Client: What is the target, and where is its site?

Consultant: It is 5-carboxymethyl-2-hydroxymuconate isomerase from Paenibacillaceae, possibly a single domain. The site is a helix end, its following loop and nearby aromatic residues. All structures and binding effects here are computed, not measured.

Client: The target sequence is: MEHWISKTRKIIGVGPNFKAFRAEKGITHSEDPFLFLKSPESLTTDEHIHLPLSLSEIICEVEMAVIIGKDAKHITEKDVPSIVAGYALVNDMTASAHFDTGRFKMFDRLTPVGPLVQEIDPCDVTLEMRVNGVLVQRDHTSQMLFSAHWLVSHISDIMTLREGDIILTGTPANPQYGKDGDTIELISPQLGYTKHTIHWGP

The starting nanobody, our baseline, is numbered sequentially: QVQLVETGGGLVQPGGSLKLSCAASGSSISIYDMGWYRQAPGKQRELVATMTIRGKILSEDSVKGRFTISRDNAKNTVYLQMNSLKPEDTAVYYCNAVRPIPYYLSYWGQGTQVTVSS

Modelled complex:
Amino acid sequence: MEHWISKTRKIIGVGPNFKAFRAEKGITHSEDPFLFLKSPESLTTDEHIHLPLSLSEIICEVEMAVIIGKDAKHITEKDVPSIVAGYALVNDMTASAHFDTGRFKMFDRLTPVGPLVQEIDPCDVTLEMRVNGVLVQRDHTSQMLFSAHWLVSHISDIMTLREGDIILTGTPANPQYGKDGDTIELISPQLGYTKHTIHWGP
Amino acid sequence: QVQLVETGGGLVQPGGSLKLSCAASGSSISIYDMGWYRQAPGKQRELVATMTIRGKILSEDSVKGRFTISRDNAKNTVYLQMNSLKPEDTAVYYCNAVRPIPYYLSYWGQGTQVTVSS
């Protein structure tokens, strides 16, 4: 089982990073990524994701997660592989009714995560999301404005990275709302496969 | 929560000028990165010019020196001054507002038609 999850102290996510998603939103700055935190309590490996009706709506976002394997600060891009434990598919869910209050990433169970995969090139990863079997997101990590290694290096200049910490690297264009009963499939030839079903209600 | 309405489009001869306006309501433009985009028939929407909340400007190469983006926070309005217009500038022009904090919320106007022809 995923022992590294019990060690996670923080999850750092990034705003629009894929070029197609940035274009979809009209974002043109390129100098500094928008960063946010998610609670470790948001992590789940459950196939059935139960969400309280009070959230009102969520958006599903397929991403590649970087799992930190060793403590580091001020690490250079070249040295990043030495501190990475591996990579995983993740759904970086957004509580979209909560943008104006800042809580949009804060709720429990909003980070379904797949198994850890090692020995892949994070610059050569294809990500897909399907909702009820229909392809809705697909892109390749070469299309990220900020590469996974660059993000790890950059974040290590802001805060100390600890074993088990997670860095989310961004989602492709066309993220999708998750409705009651929706089956979300996260797919990558390099990172494997993760499926979960959304359940709204008590 | 910001609503955007573009005006100032129309028919103009090659070499002419137009000034587009984008009036915002519901929120102050002072908290948004503002931009102008255009879309010709059958093409993808493309960048024309943007201005960050700190005033940094980025323009597409084909319009540099001819088009100038500006904003007036007191009037809650963004402008695009278009000089030396060419037939290739014919498109629907859209105003865009992006709120970078807390998370890139993006809003678009309905567009205004600019037609450059003799």
């Amino acid at each position: 089982m995923e022992h590294w999850i019990s060690k996670t102290r923080k999850i750092i996510g990034v705003g629009p990073n894929f070029k197609a998603f940035r274009a979809e939103k009209g974002i043109t700055h390129s100098e500094d990524p928008f960063l946010f935190l998610k609670s470790p309590e948001s992590l789940t490996t459950d196939e059935h994701i139960h969400l309280p009706l009070s959230l009102s709506e969520i958006i599903c976002e397929v991403e590649m997660a970087v799992i930190i394997g060793k403590d580091a600060k001020h690490i250079t891009e070249k040295d990043v592989p030495s501190i990475v434990a591996g990579y995983a598919l993740v759904n970086d869910m957004t509580a979209s009714a909560h943008f104006d209050t800042g809580r949009f990433k804060m709720f429990d169970r909003l980070t379904p995560v797949g198994p850890l995969v090692q020995e892949i090139d994070p610059c050569d990863v294809t990500l897909e999301m399907r909702v009820n079997g229909v392809l809705v997101q697909r892109d390749h990590t070469s299309q990220m404005l900020f590469s996974a290694h660059w993000l790890v290096s950059h974040i290590s200049d802001i805060m100390t990275l600890r074993e088990g910490d997670i860095i989310l690297t961004g989602t492709p264009a066309n993220p999708q709302y998750g409705k009651d009963g929706d089956t979300i499939e996260l797919i990558s030839p390099q990172l494997g496969y993760t499926k979960h079903t959304i359940h709204w209600g008590p | 929560q910001v609503q955007l309405v573009e005006t100032g489009g129309g028919l103009v001869q090659p070499g002419g000028s137009l000034k587009l306006s984008c009036a915002a309501s519901g929120s102050s433009i002072s908290i948004y990165d503002m931009g102008w985009y255009r879309q010709a028939p059958g093409k993808q929407r493309e960048l024309v010019a943007t201005m960050t909340i700190r005033g940094k400007i980025l323009s597409e190469d084909s319009v540099k020196g001819r088009f100038t983006i500006s904003r007036d926070n007191a009037k809650n309005t963004v402008y695009l001054q278009m000089n030396s217009l060419k037939p290739e500038d014919t498109a629907v022009y859209y105003c865009n507002a992006v709120r970078p904090i807390p998370y890139y919320l993006s809003y678009w106007g309905q567009g205004t038609q600019v037609t450059v022809s003799s």

Could phenylalanine in place of Tyr103 and leucine in place of Tyr104, both in CDR3, tighten its hold?

Consultant: No, the predicted hold is looser, with no reliable pose. In the baseline, Tyr103 lies among several target phenylalanines, and Tyr104 against target Pro16, Ile27 and Phe34. Leucine may fill that hydrophobic patch poorly.

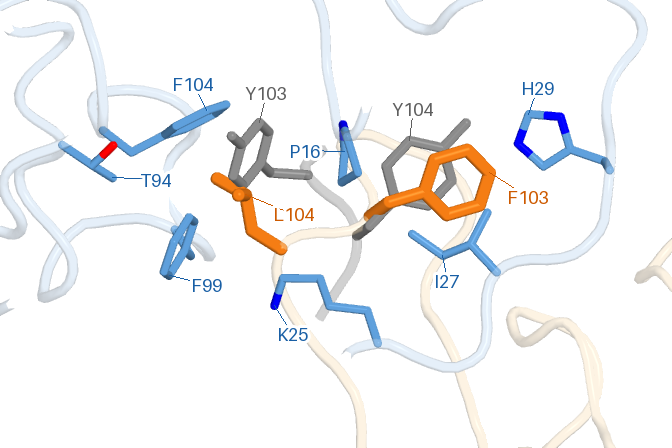
Substitutions at 103 and 104, overlaid on the baseline pose near target Pro16, Ile27 and Phe99, with old side chains gray, new ones orange and target residues blue. In every panel, a dashed line is a polar contact in that particular model; only those that persist from model to model count as bonds in the text.

Client: Identify the impact of isoleucine in place of Leu58 in CDR2 and glycine in place of Pro102 in CDR3.

Consultant: Predicted binding strength is about the same. Position 58 now only brushes target Thr28, and 102 trades packing on target Phe104 for grazing target Phe34. Neither original contact seems essential.

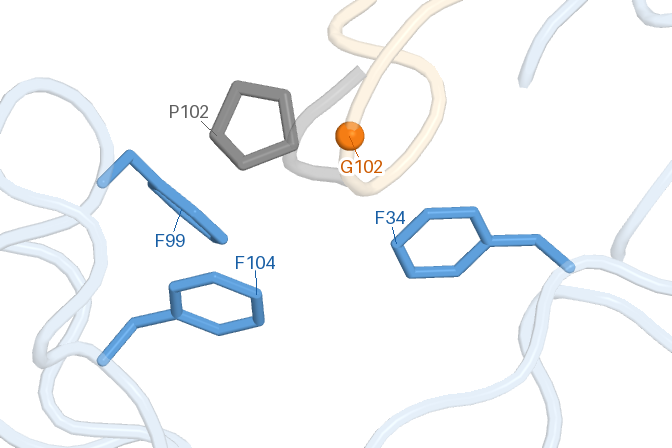
Glycine in place of Pro102, near target Phe34, Phe99 and Phe104.

Client: Suppose we introduce glycine in place of Pro102, threonine in place of Tyr103 and phenylalanine in place of Tyr104. What happens?

Consultant: Predicted binding increases, making this mutant the baseline. Gly102 makes only light contact. Thr103 retains packing on target Phe104 alone, but its backbone hydrogen-bonds to target Lys25. The binder's Phe104 keeps tyrosine's packing and backbone bond to that lysine. Binder Thr52 gains contact with target His29, and binder Asn96 bonds to target Lys25's backbone. The loop may settle better, though no single substitution can be credited.

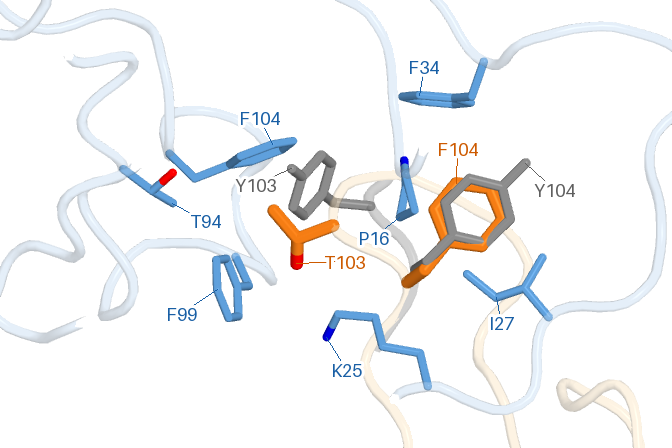
Substitutions at 103 and 104, near target Pro16, Lys25, Ile27 and Phe34.

Client: Does histidine in place of Lys56 in CDR2, with valine in place of Gly102, improve binding?

Consultant: No, predicted binding is far worse, without a dependable pose. Lys56 only skims target His29 and Glu31, and Gly102 target Phe34 and Phe104, so lost contacts explain little. Branched valine might crowd the loop.

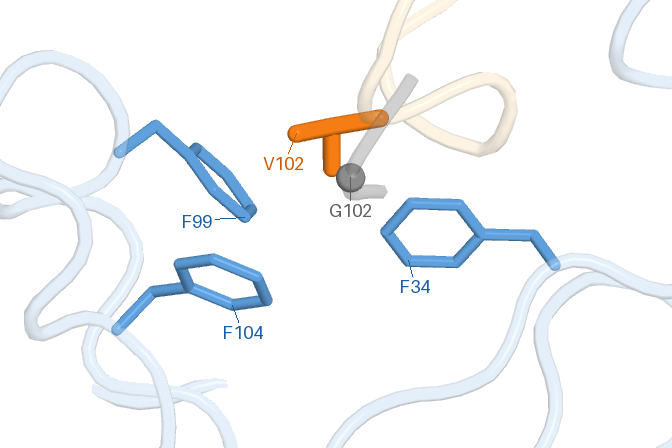
Valine in place of Gly102, near target Phe34, Phe99 and Phe104.

Client: Could tyrosine in place of Thr103 and glutamate in place of the binder's Phe104 give a tighter hold?

Consultant: No, the modelled hold is much looser and the pose uncertain. The starting design accommodates Tyr103, so suspicion falls on glutamate, which brings charge where a ring meets target Pro16, Ile27 and Phe34.

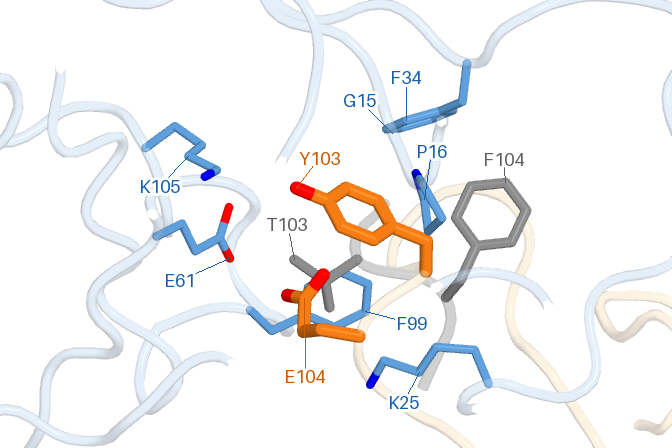
Substitutions at 103 and 104, near target Pro16, Phe34 and Glu61.

Client: What is the impact of aspartate in place of Val98 and tryptophan in place of Ile101, both in CDR3?

Consultant: Predicted binding strength drops sharply, and no convincing pose emerges. Val98 rests on target Gly26, and Ile101 on target Phe34. Burying a charge or fitting a bulky ring there could each be costly.

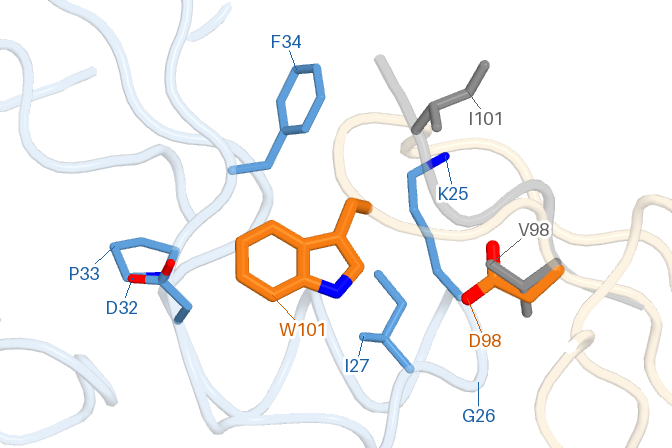
Substitutions at 98 and 101, overlaid on the baseline pose near target Gly26 and Phe34.

Client: What happens with proline in place of Leu58 and glycine in place of Ser106 in CDR3?

Consultant: Expected binding falls steeply, leaving no trustworthy pose. Leu58 sits against target Thr28, and Ser106 hydrogen-bonds to target Lys25's backbone. Glycine removes that hydroxyl, while proline may distort the CDR2 strand.

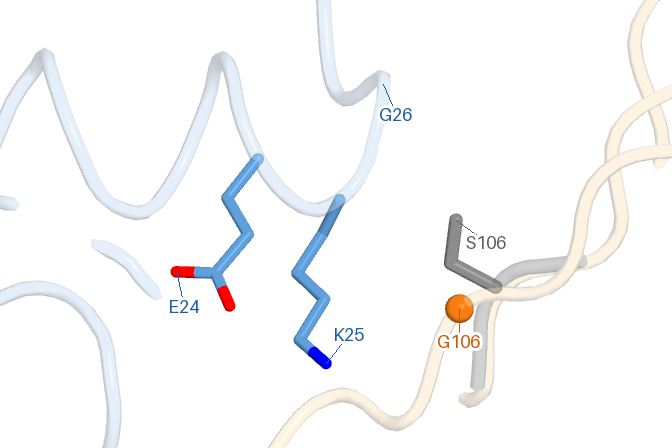
Glycine in place of Ser106, near target Glu24, Lys25 and Gly26.

Client: Does threonine in place of Gly102, with tyrosine in place of the binder's Phe104, help?

Consultant: No, it makes predicted binding worse. Thr102 packs on target Phe99 and Phe104. Tyr104 leaves target Pro16, Ile27 and Phe34, reaching toward target Phe21 and hydrogen-bonding to target Glu61. Binder Asn96 loses its bond, and Thr103 shifts onto target Pro16. The new contacts apparently cannot repay the rearrangement.

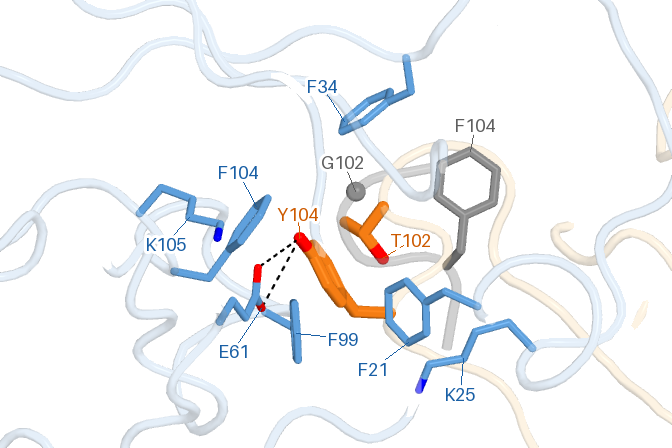
Substitutions at 102 and 104, near target Phe21, Glu61 and Phe99.

Client: Could serine in place of Thr52 in CDR2 and leucine in place of the binder's Phe104 tighten the hold?

Consultant: No, the computed hold is far looser, with no settled pose. Thr52 touches target His29, while the ring at 104 covers target Pro16, Ile27 and Phe34. Leucine again may be a poor substitute for that flat surface.

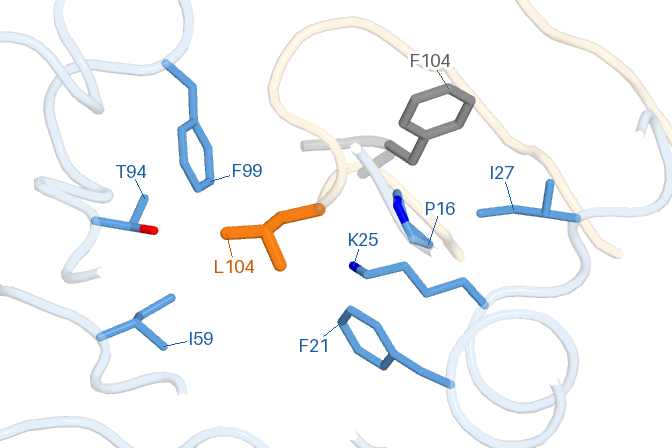
Leucine in place of binder Phe104, overlaid on the baseline pose near target Pro16 and Ile27.

Client: Identify the impact of serine in place of Thr52 and isoleucine in place of Leu105 in CDR3.

Consultant: Predicted binding strength increases, and this mutant becomes the baseline. Ser52 still meets target His29, while position 105 gives up target Phe99 and just grazes target Lys25. These contacts don't explain the gain, but serine's tolerance here points to leucine as the previous mutant's problem.

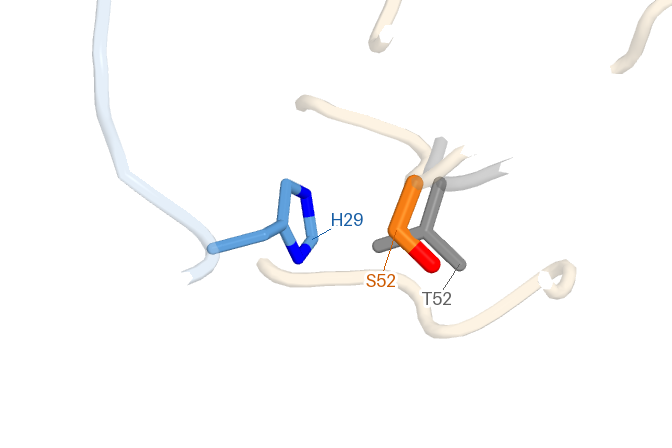
Serine in place of Thr52, beside target His29.

Client: Suppose we introduce asparagine in place of Ile101 and serine in place of Thr103?

Consultant: Predicted binding decreases. Position 101 exchanges packing on target Phe34 and Phe99 for a hydrogen bond to target Asp100, and 103 moves from target Phe104 to Phe99. A polar bond may not make up for lost hydrophobic cover.

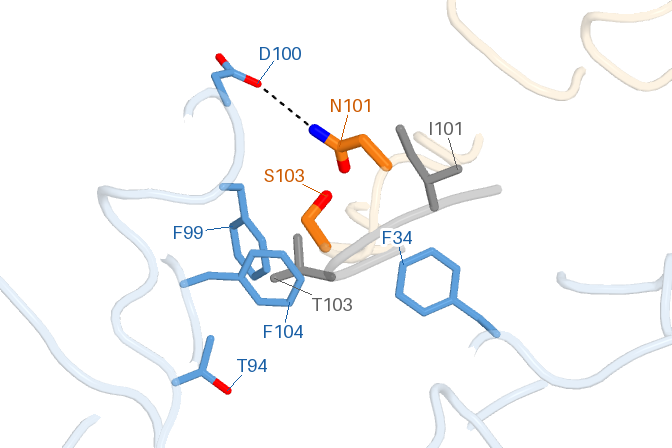
Substitutions at 101 and 103, near target Phe34, Phe99 and Asp100.

Client: Do glycine in place of Pro100, tyrosine in place of Ile101 and aspartate in place of Ser106 improve binding?

Consultant: No, modelled binding is much worse, and the pose is unreliable. Pro100 only brushes target Phe34 but may stiffen CDR3. Tyrosine could disturb Ile101's aromatic contacts, and aspartate cannot donate serine's hydrogen bond to target Lys25's backbone.

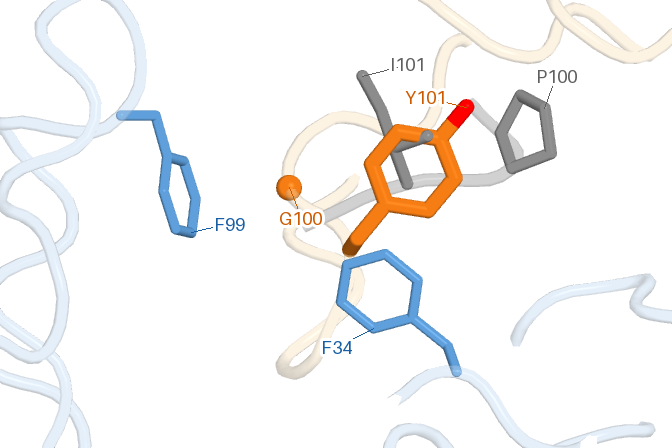
Substitutions at 100 and 101, near target Phe34 and Phe99.

Client: Could tyrosine in place of both Arg99 and Ile101 in CDR3 give a tighter hold?

Consultant: No, a looser one is predicted. Position 99 loses its faint touch on target Phe99. Tyr101 merely grazes target Phe34, although binder Ile105 picks up target Phe99. Isoleucine's compact shape seems to suit these rings better.

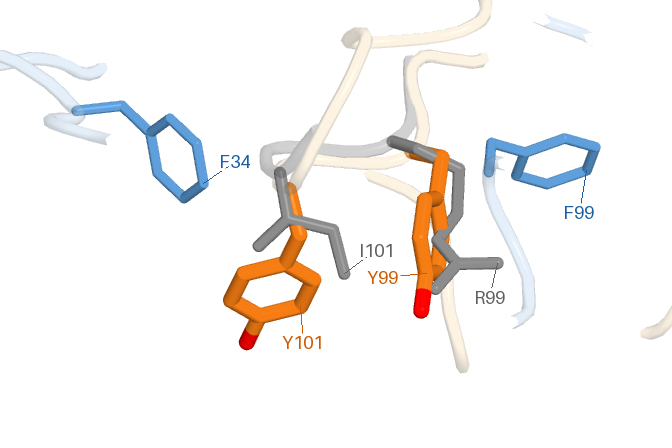
Substitutions at 99 and 101, near target Phe34 and Phe99.

Client: What is the impact of glutamine in place of Lys56, valine in place of Gly102 and arginine in place of Ser106?

Consultant: Predicted binding strength decreases greatly, with no credible pose. In this baseline, Lys56 forms a salt bridge with target Glu31, which neutral glutamine cannot. Valine may again crowd the loop, and arginine may be too long for serine's spot against target Lys25.

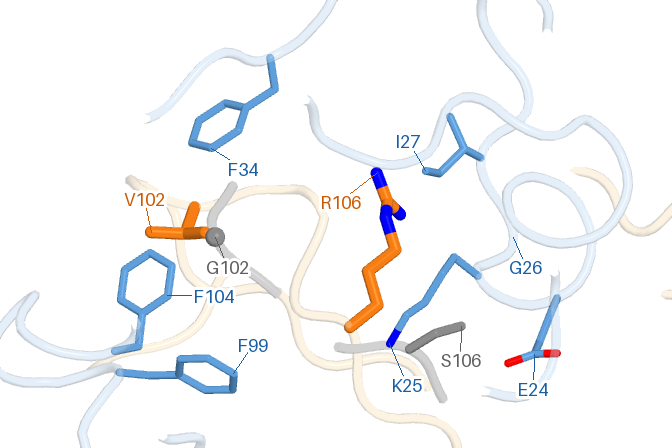
Substitutions at 102 and 106, near target Lys25, Phe34 and Phe99.

Client: What happens with serine in place of Thr50 and isoleucine in place of Leu58, both in CDR2?

Consultant: Predicted binding increases, and both are kept. Ser50 packs less but preserves hydrogen bonds to target Thr28 and His29. Position 58 moves from target Thr28 to His29, which binder Lys56 now also touches, and binder Thr103 regains its backbone bond to target Lys25. The smaller serine may let CDR2 close around the histidine.

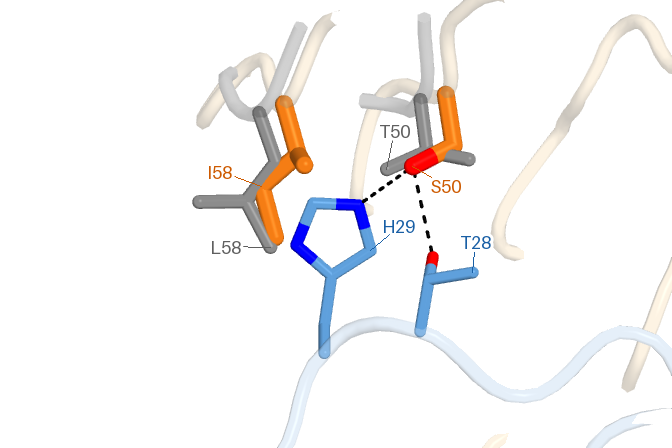
Substitutions at 50 and 58, beside target Thr28 and His29.

Client: Which design is best overall?

Consultant: That last mutant, carrying Ser50, Ser52, Ile58, Gly102, Thr103, Phe104 and Ile105. Its predicted binding is far better than the starting design's, with moderate confidence in the interface.

Its sequence is: QVQLVETGGGLVQPGGSLKLSCAASGSSISIYDMGWYRQAPGKQRELVASMSIRGKIISEDSVKGRFTISRDNAKNTVYLQMNSLKPEDTAVYYCNAVRPIGTFISYWGQGTQVTVSS

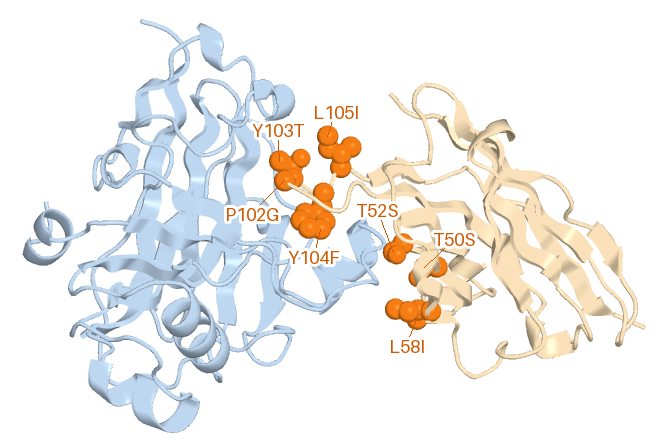
The final complex, with the target pale blue, the binder pale orange and side chains differing from the start as orange spheres.

Client: What does this target want from a binder?

Consultant: The predictions favor an aromatic ring at binder position 104 against target Pro16, Ile27 and Phe34, and a compact hydrophobe at 101 against target Phe34 and Phe99. Binder Asn96, Ser106 and the backbone at 103 and 104 hydrogen-bond to target Lys25, while framework Tyr37 and Trp108 bond to the neighboring target backbone. In CDR2, they favor small hydroxyl residues at 50 and 52 and isoleucine at 58 around target His29, with lysine at 56 facing target Glu31.

They suggest avoiding leucine or glutamate at 104, branched residues at 102, polar or bulky ones at 101, and replacing Ser106. Because substitutions always come in groups, each individual preference remains an inference.